# A nanobody against a pyridoxamine 5'-phosphate oxidase-like protein

The binder covers a patch of the target where a helix lies beside neighboring strands: a greasy center with charged residues along one side. The target is a pyridoxamine 5'-phosphate oxidase-like protein from Microbacteriaceae, and the binder is a nanobody, a single antibody domain that reaches its target mainly through three loops, CDR1, CDR2 and CDR3.

Target sequence: MSDVESDPVALLTEEDCWALLERGALGRLAVAVDGVVDLYPVNYAVDRRRILFKTNPGTKLAALTVNRHVAFEIDGTDEQSAWSVVVKGEARPLETMAEQFDAERLPIVSWLPTAKSRVVVLVPTSVSGRGFLRGEEPDAAWY

Starting binder sequence: QVQLQESGGGLVQPGGSLRLSCAASGTDILSFLMGWYRQAPGKERELVASIFGDGGTKYAESVEGRFTISRDNVKNTLYLQMNSLKPEDTAMYYCRDALYQSWGQGTQVTVSS

Predicted complex (target, then binder):
């Protein structure tokens, strides 16, 4: 048996994943275009199990998050454990006045003091998470 | 293997208080997400309170202001302080750890006059 007392990888429930997402404020958005993947750190909020973040018009991120399938990731660590959550879904800017009004209540940070930020929503198609103990590396059977 | 053992349940009158304990063994650390759940007869198990690795907490609306979740990493123990108990709090109470995906056996709380 391994040197750790539990399974080194746990599959988190959807409810665990959303609990962790709802407490976070910073994550990473992955967007692929023609086989090239870019990663963007974004400050985000959760609303009704959707991920919302702001973009500044004219940036690459703003252009890439118009009706595009994306992945979003958060993680956390301490001395003895780590966890990660991945959300996949479609990102689009909020388009209606009603959506924009609803989003104004959310604590989504504006990146530029003078620019009009656009809120992007990620509508999930899947959510998955993992947790594990951080310990000594496994024996040579690792490979 | 982490094993969880709940204790502290019992019979109490409305308005009373109980403190539930959940002792973990087999490891020195409680995980990054733990919670207390309850299941009343004929109902599904529901989340009552969560505590996160950074010490943050979250409560079900029905218990906010009355219940307090806490943990003692030295004693490897999770607690639920329940105040102003009501008959609708009657249930079997379970603790859960997300990393080990383990449940305790439960401890019964009964609130009746």
């Amino acid at each position: 048996m391994s040197d750790v007392e539990s399974d080194p990888v746990a599959l988190l429930t959807e409810e665990d994943c959303w609990a962790l997402l709802e407490r976070g404020a910073l994550g990473r958005l992955a967007v692929a275009v023609d086989g090239v993947v870019d990663l963007y750190p974004v400050n985000y909020a959760v609303d009704r199990r959707r991920i919302l973040f702001k973009t500044n018009p004219g940036t690459k991120l703003a252009a890439l998050t118009v009706n595009r399938h994306v992945a979003f990731e958060i993680d956390g660590t301490d001395e003895q454990s780590a966890w990660s959550v991945v959300v996949k879904g479609e990102a689009r800017p909020l388009e209606t006045m009603a959506e924009q009004f609803d989003a104004e209540r959310l604590p989504i940070v504006s990146w530029l003091p003078t620019a009009k930020s656009r809120v992007v929503v990620l509508v999930p198609t899947s959510v998955s998470g993992r947790g594990f103990l951080r310990g000594e590396e496994p024996d040579a059977a690792w490979y | 293997q982490v094993q969880l053992q709940e204790s502290g349940g019992g019979l109490v009158q409305p308005g009373g208080s109980l403190r539930l304990s959940c002792a973990a063994s087999g490891t020195d650390i409680l995980s990054f997400l733990m919670g207390w759940y309850r299941q009343a007869p004929g109902k599904e198990r529901e989340l009552v309170a969560s505590i996160f690795g950074d010490g943050g907490t979250k409560y079900a609306e029905s218990v906010e202001g009355r219940f307090t979740i806490s943990r003692d990493n030295v004693k490897n123990t999770l607690y639920l302080q329940m105040n102003s108990l009501k008959p609708e709090d009657t249930a079997m109470y379970y603790c859960r750890d997300a990393l080990y995906q383990s449940w305790g056996q439960g401890t019964q709380v009964t609130v009746s006059s």

Residues are numbered sequentially along each chain as shown. Every structure and every verdict on binding here comes from computation; nothing has been measured.

In the starting model, the binder's F32 (CDR1) sits in the greasy center, against the target's L12, L20, S81, W83 and G131. Its L99 (CDR3) packs on the target's G131, F132 and L133, and its F52 (CDR2) on A19, L20 and R23. Around them lie salt bridges, which pair opposite charges: the binder's R96 with the target's D16, K58 with E22, and D54 with R23.

Each variant starts from the best design so far, and its mutations are carried forward only if it is predicted to bind better.

## F32V

Computationally, the binder carrying F32V binds far less favorably than the best design so far. F32 fills the greasy center from CDR1, touching the target's L12, L20, S81, W83 and G131. With V32 the model settles on no trustworthy placement, so no new contacts can be described. Valine is much smaller and has no aromatic ring, so it probably leaves this center poorly filled.

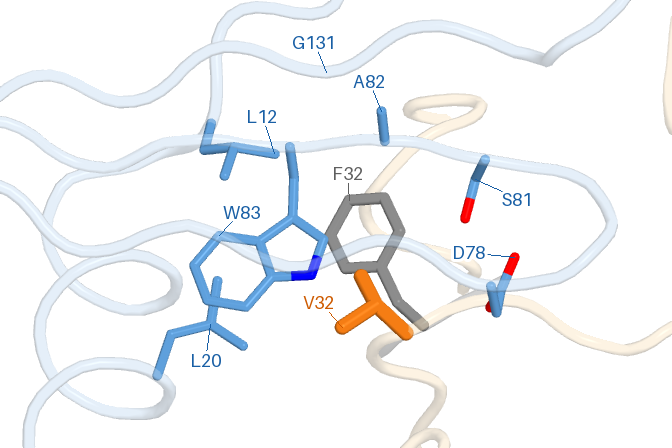
Close-up of F32V, with the old side chain in gray, the new one in orange and the target's L12, L20, D78, S81, A82, W83 and G131 in blue. Throughout, dashed lines are the polar contacts of just the one model drawn; some don't hold up in repeat predictions, and the text doesn't count them.

## D28K

D28K yields a binder that, compared to the best design so far, is predicted to grip the target more firmly. Position 28 is in CDR1, and neither D28 nor K28 holds a steady contact with the target, so the contacts don't explain the gain. The target's surface here carries several acids, and removing a negative charge from the binder may ease repulsion at a distance. K28 is carried forward.

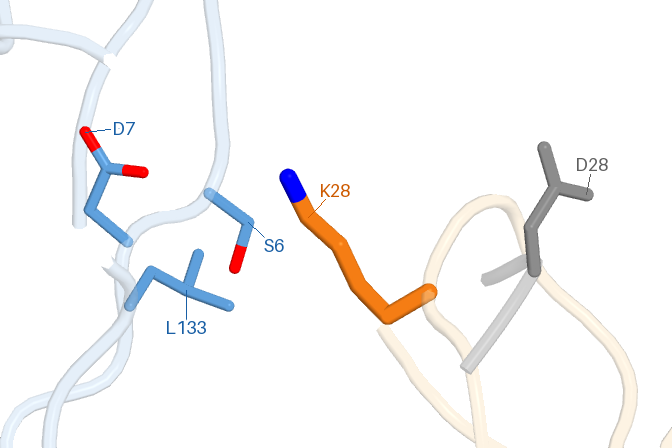
Close-up of D28K, the old binder laid onto the new pose, with the target's S6, D7 and L133.

## R96K

Against the best design so far, the R96K variant loses on predicted affinity. R96, in CDR3, forms a salt bridge with the target's D16, and K96 forms one too. The positive charge is kept, so the listed contacts don't account for the decline. Arginine's larger charged group may simply suit this setting better. R96 stays.

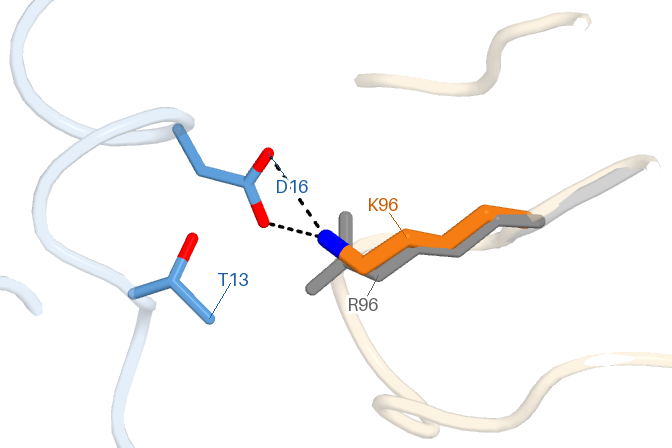
Close-up of R96K, with the target's T13 and D16.

## K58R

A change is made to the binder: K58R. The predicted outcome for binding is no real change. K58, in CDR2, pairs with the target's E22. R58 keeps that salt bridge and also packs on E22 and R23. Both side chains are long and positively charged, which likely explains why they serve about equally well, and the extra packing earns no visible advantage. K58 stays.

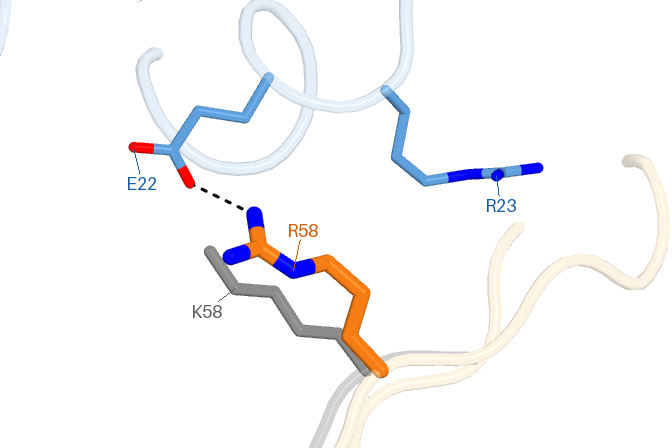
Close-up of K58R, with the target's E22 and R23.

## F32W, G56S and Y100F

The binder bearing F32W, G56S and Y100F is predicted to engage the target much less tightly than the best design so far does. W32 still packs on the target's L12, L20 and W83 but loses G131. In CDR2, S56 grazes R23 just as G56 did. In CDR3, F100 packs on L133, where Y100 made only slight contact with P8 and L133. The whole pose also shifts. Tryptophan's bulk may be too much for the greasy center, but the three mutations came together and their shares can't be separated.

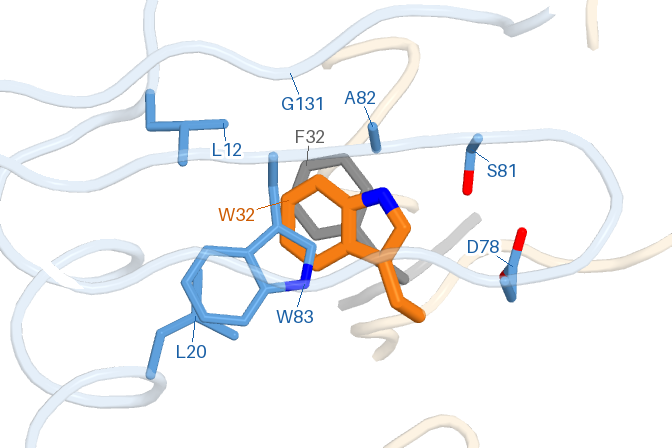
Close-up of F32W, with the target's L12, L20, D78, S81, A82, W83 and G131.

## G56W

Computationally, the binder carrying G56W binds less favorably than the best design so far. G56, in CDR2, has only a passing contact with the target's R23, while W56 packs firmly on it. Elsewhere, the binder's L99 loses its packing on G131. A side chain this large, replacing one with almost no bulk, may gain its own contact at the expense of the fit around it.

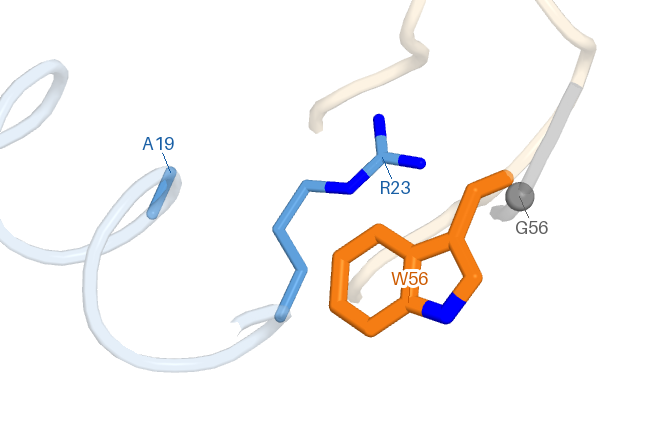
Close-up of G56W, with the target's A19 and R23.

## F32L, L99F and Y100I

F32L, L99F and Y100I together yield a binder that, compared to the best design so far, is predicted to grip the target far less firmly. L32 keeps only W83 of the four target residues F32 packed on, losing L12, L20 and G131. In CDR3, F99 holds G131, F132 and L133 and adds A10 and S81, while I100 has no steady contact. The pose shifts as well. The added contacts of F99 don't rescue the variant, and the loss of the aromatic ring at 32 is a plausible contributor, though not an isolated one.

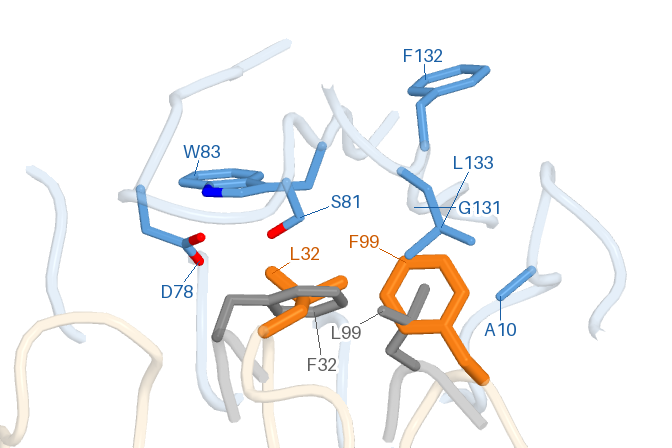
Close-up of L99F and F32L, with the target's A10, D78, S81, W83, G131, F132 and L133.

## K28Y

Against the best design so far, the K28Y variant roughly ties on predicted affinity. K28 makes no steady contact from CDR1, whereas Y28 packs on the target's L133. That new contact brings no predicted benefit. Neither lysine nor tyrosine restores the negative charge of the original D28, which fits the idea that losing the acid is what matters here. K28 stays.

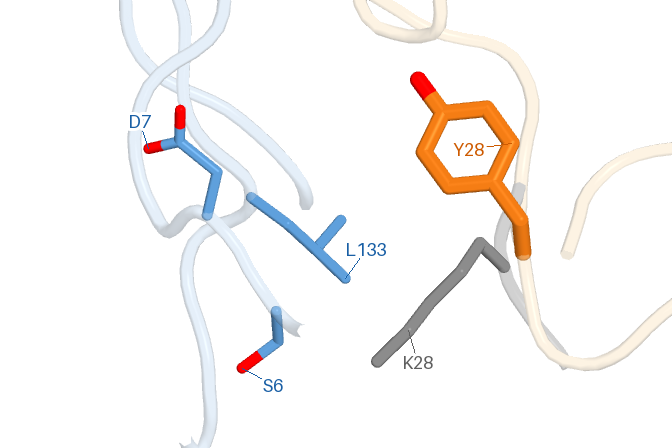
Close-up of K28Y, with the target's S6, D7 and L133.

## K58I

A change is made to the binder: K58I. The predicted outcome for binding is a decline. K58 holds a salt bridge with the target's E22 from CDR2, and I58 has no steady contact at all. Isoleucine carries no charge, so it can't answer the acid, and the lost salt bridge probably explains the result.

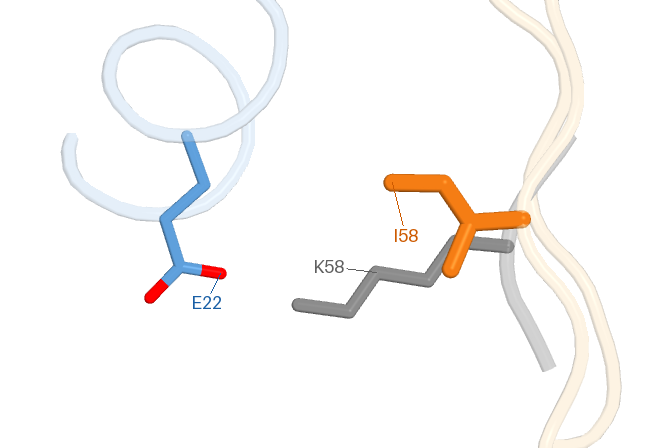
Close-up of K58I, with the target's E22.

## F52L, G56W and K58R

The binder bearing F52L, G56W and K58R is predicted to engage the target more tightly than the best design so far does. All three mutations lie in CDR2. L52 packs on the target's L20 and R23, giving up the A19 contact of F52. W56 packs on E22 and R23. R58 pairs with both E15 and E22 and packs on A19 and E22, although it sits close to the target's R49, a like charge. Elsewhere, the backbone of I29 gains a hydrogen bond to Q80, and L99 trades G131 for S81.

On the earlier design, G56W alone was predicted to be worse and K58R alone about equal, so neither explains the gain by itself. The smaller L52 may leave more room for W56, but F52L was never tested alone. All three mutations are carried forward.

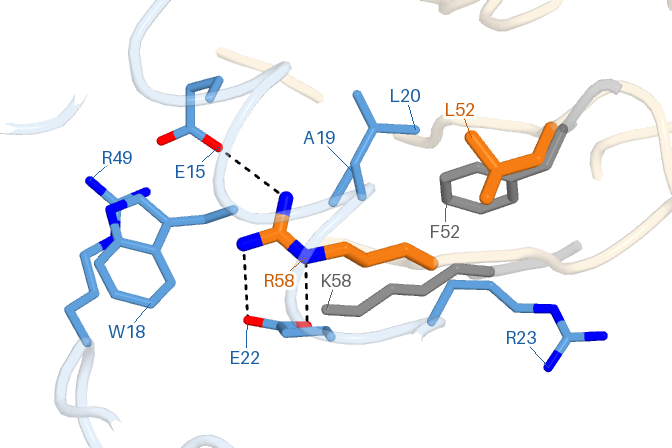
Close-up of K58R and F52L, with the target's E15, W18, A19, L20, E22, R23 and R49.

## L33E

Computationally, the binder carrying L33E binds less favorably than the best design so far. L33, in CDR1, packs on the target's D16. E33 still packs there, but it now sets one negative charge beside another, and that repulsion is the likely cause. The backbone hydrogen bond from I29 to Q80 also disappears, and L99 swaps S81 for G131.

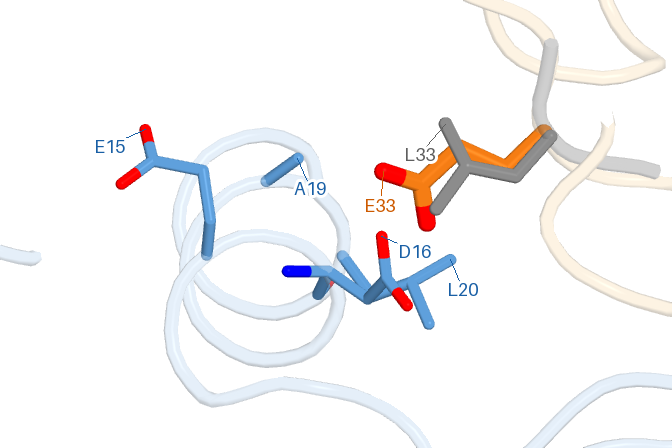
Close-up of L33E, with the target's E15, D16, A19 and L20.

## S31F

S31F yields a binder that, compared to the best design so far, is predicted to grip the target less firmly. S31, in CDR1, only brushes the target's Q80, and F31 finds no steady contact. Its neighbor I29 loses both its packing and its backbone hydrogen bond to Q80, while L30 begins to pack there. L99 also loses S81. A bulky greasy ring without a partner probably disturbs this loop more than it helps.

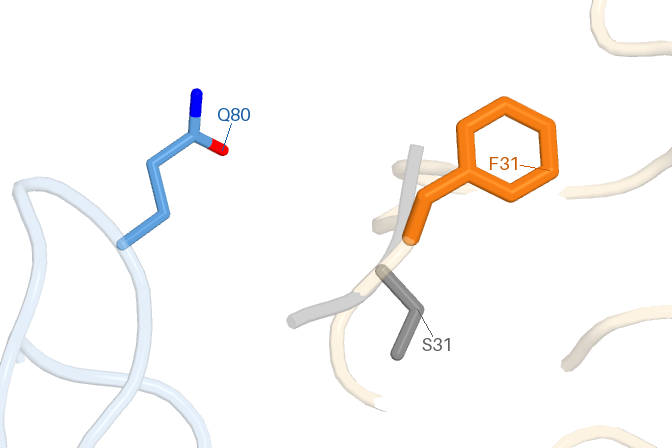
Close-up of S31F, with the target's Q80.

## L99V

Against the best design so far, the L99V variant loses on predicted affinity. L99, in CDR3, packs on the target's Q80, S81, F132 and L133. V99 manages only slight contact with A10 and L133. The binder's L47 gains packing on E15, but the backbone hydrogen bond from I29 to Q80 is lost. Valine is shorter than leucine, so it likely reaches the greasy surface less well.

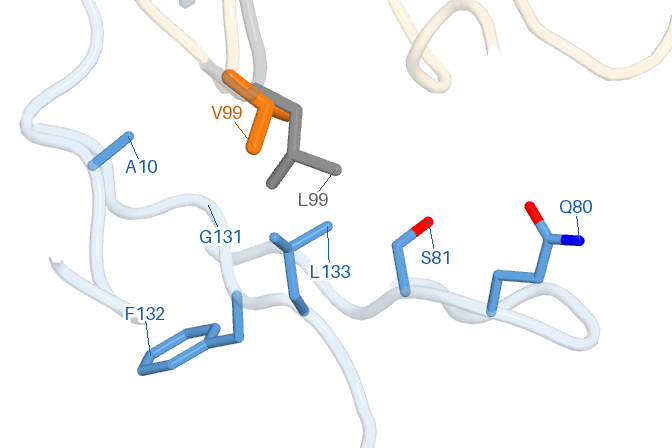
Close-up of L99V, with the target's A10, Q80, S81, G131, F132 and L133.

## T27N

A change is made to the binder: T27N. The predicted outcome for binding is essentially no change. T27, in CDR1, has a hydrogen bond to the target's Q80, and N27 has no steady contact. The backbone hydrogen bond from I29 to Q80 goes too, and L99 exchanges S81 for G131. That the prediction holds level suggests these polar contacts with Q80 carry little weight. T27 stays.

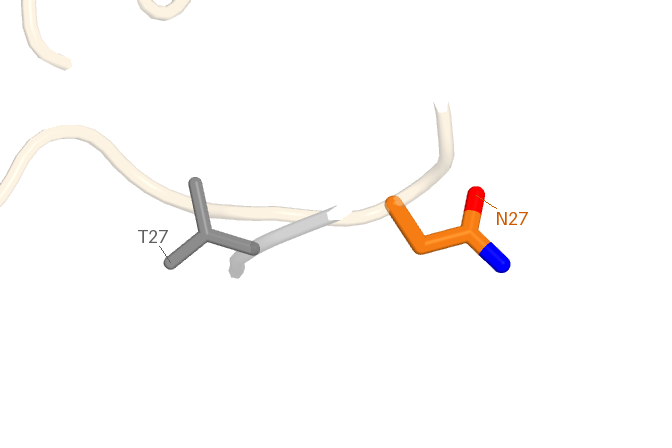
Close-up of T27N, the old binder laid onto the new pose, with no target residue close enough to be drawn.

## I29L, F32L and R58S

The binder bearing I29L, F32L and R58S is predicted to engage the target much less tightly than the best design so far does. L29 only grazes Q80 and loses its backbone hydrogen bond. L32 keeps W83 and picks up D78, but gives up L12, L20 and G131. S58 touches nothing steadily, so the salt bridges with E15 and E22 vanish. L33 gains packing on L20, and L99 loses S81. Lost charge at 58 and lost aromatic bulk at 32 are both plausible causes, but this variant can't separate them.

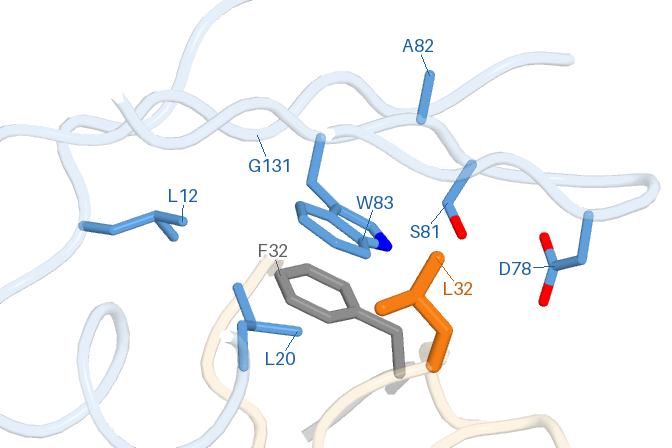
Close-up of F32L, with the target's L12, L20, D78, S81, A82, W83 and G131.

## I29T

Computationally, the binder carrying I29T binds about as favorably as the best design so far. I29, in CDR1, packs on the target's Q80 and also bonds to it through its backbone. T29 keeps the backbone hydrogen bond but not the packing. L47 gains packing on E15, and L99 gains G131. Greasy packing against a polar glutamine probably adds little, so its loss costs little. I29 stays.

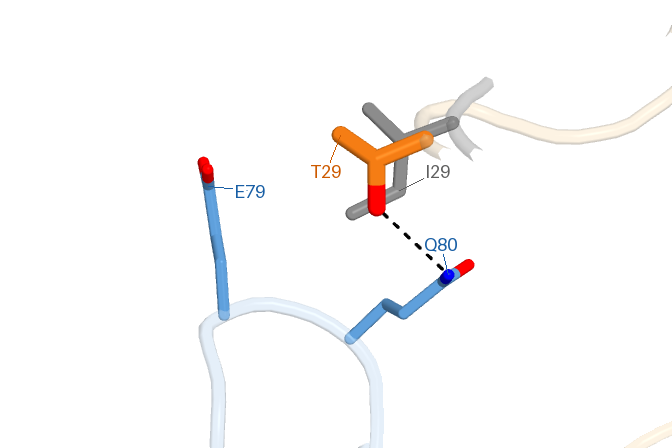
Close-up of I29T, with the target's E79 and Q80.

## R96K, with L52, W56 and R58 in place

R96K now yields a binder that, compared to the best design so far, is predicted to grip the target more firmly. As before, K96 replaces one salt bridge to the target's D16 with another. This time Q101 also moves its hydrogen bond from the backbone of L11 to D16, and L47 packs on E15, while L52 loses L20. The same mutation was predicted to be worse before the CDR2 changes, so its value seems to depend on its surroundings. The contacts don't show why. K96 is carried forward.

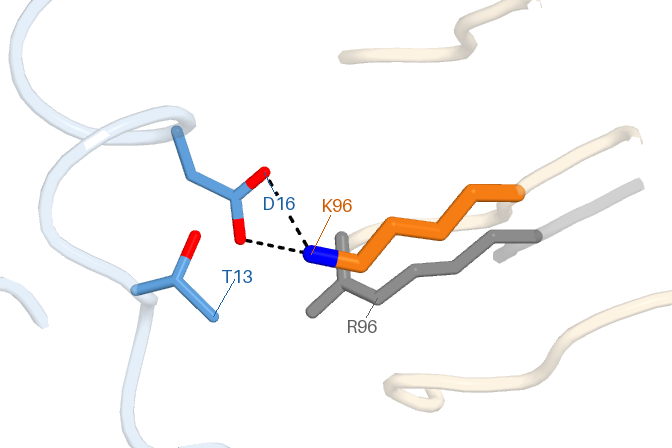
Close-up of R96K, with the target's T13 and D16.

## The best design overall

The best design carries D28K, F52L, G56W, K58R and R96K, and is predicted to bind far better than the starting binder.

Final binder sequence: QVQLQESGGGLVQPGGSLRLSCAASGTKILSFLMGWYRQAPGKERELVASILGDGWTRYAESVEGRFTISRDNVKNTLYLQMNSLKPEDTAMYYCKDALYQSWGQGTQVTVSS

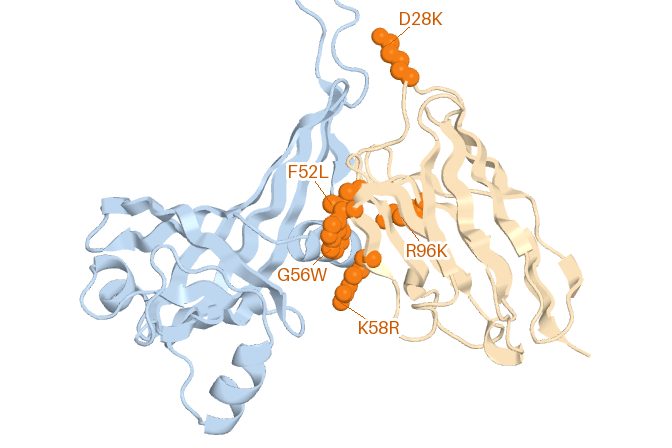
The whole final complex, with the target in pale blue, the binder in pale orange and the side chains that differ from the start as orange spheres.

## What this target wants from a binder

The predictions favor a large aromatic side chain in the greasy center formed by the target's L12, L20, W83 and G131. Phenylalanine at 32 is the residue to keep: valine alone was far worse, and the variants with leucine or tryptophan there were too, though those carried other mutations. At 99, leucine suits the surface around F132 and L133, and valine falls short. Phenylalanine there remains unresolved, having been tried only in company.

Along the charged side, the predictions favor positive side chains facing the target's acids. Position 58 wants lysine or arginine near E22, since isoleucine weakens the prediction. Position 96 wants a positive charge for D16, with the choice between arginine and lysine depending on the rest of the design. Position 33 should stay greasy, because an acid there meets D16. At 28, it seems best to avoid a negative charge.

Tryptophan at 56 is favored only alongside L52 and R58. Around Q80, threonine or asparagine at 27 and isoleucine or threonine at 29 look interchangeable, but a bulky ring at 31 is best avoided. More contacts don't guarantee a better prediction: what appears to count is matching charge and filling the center without disturbing the fit.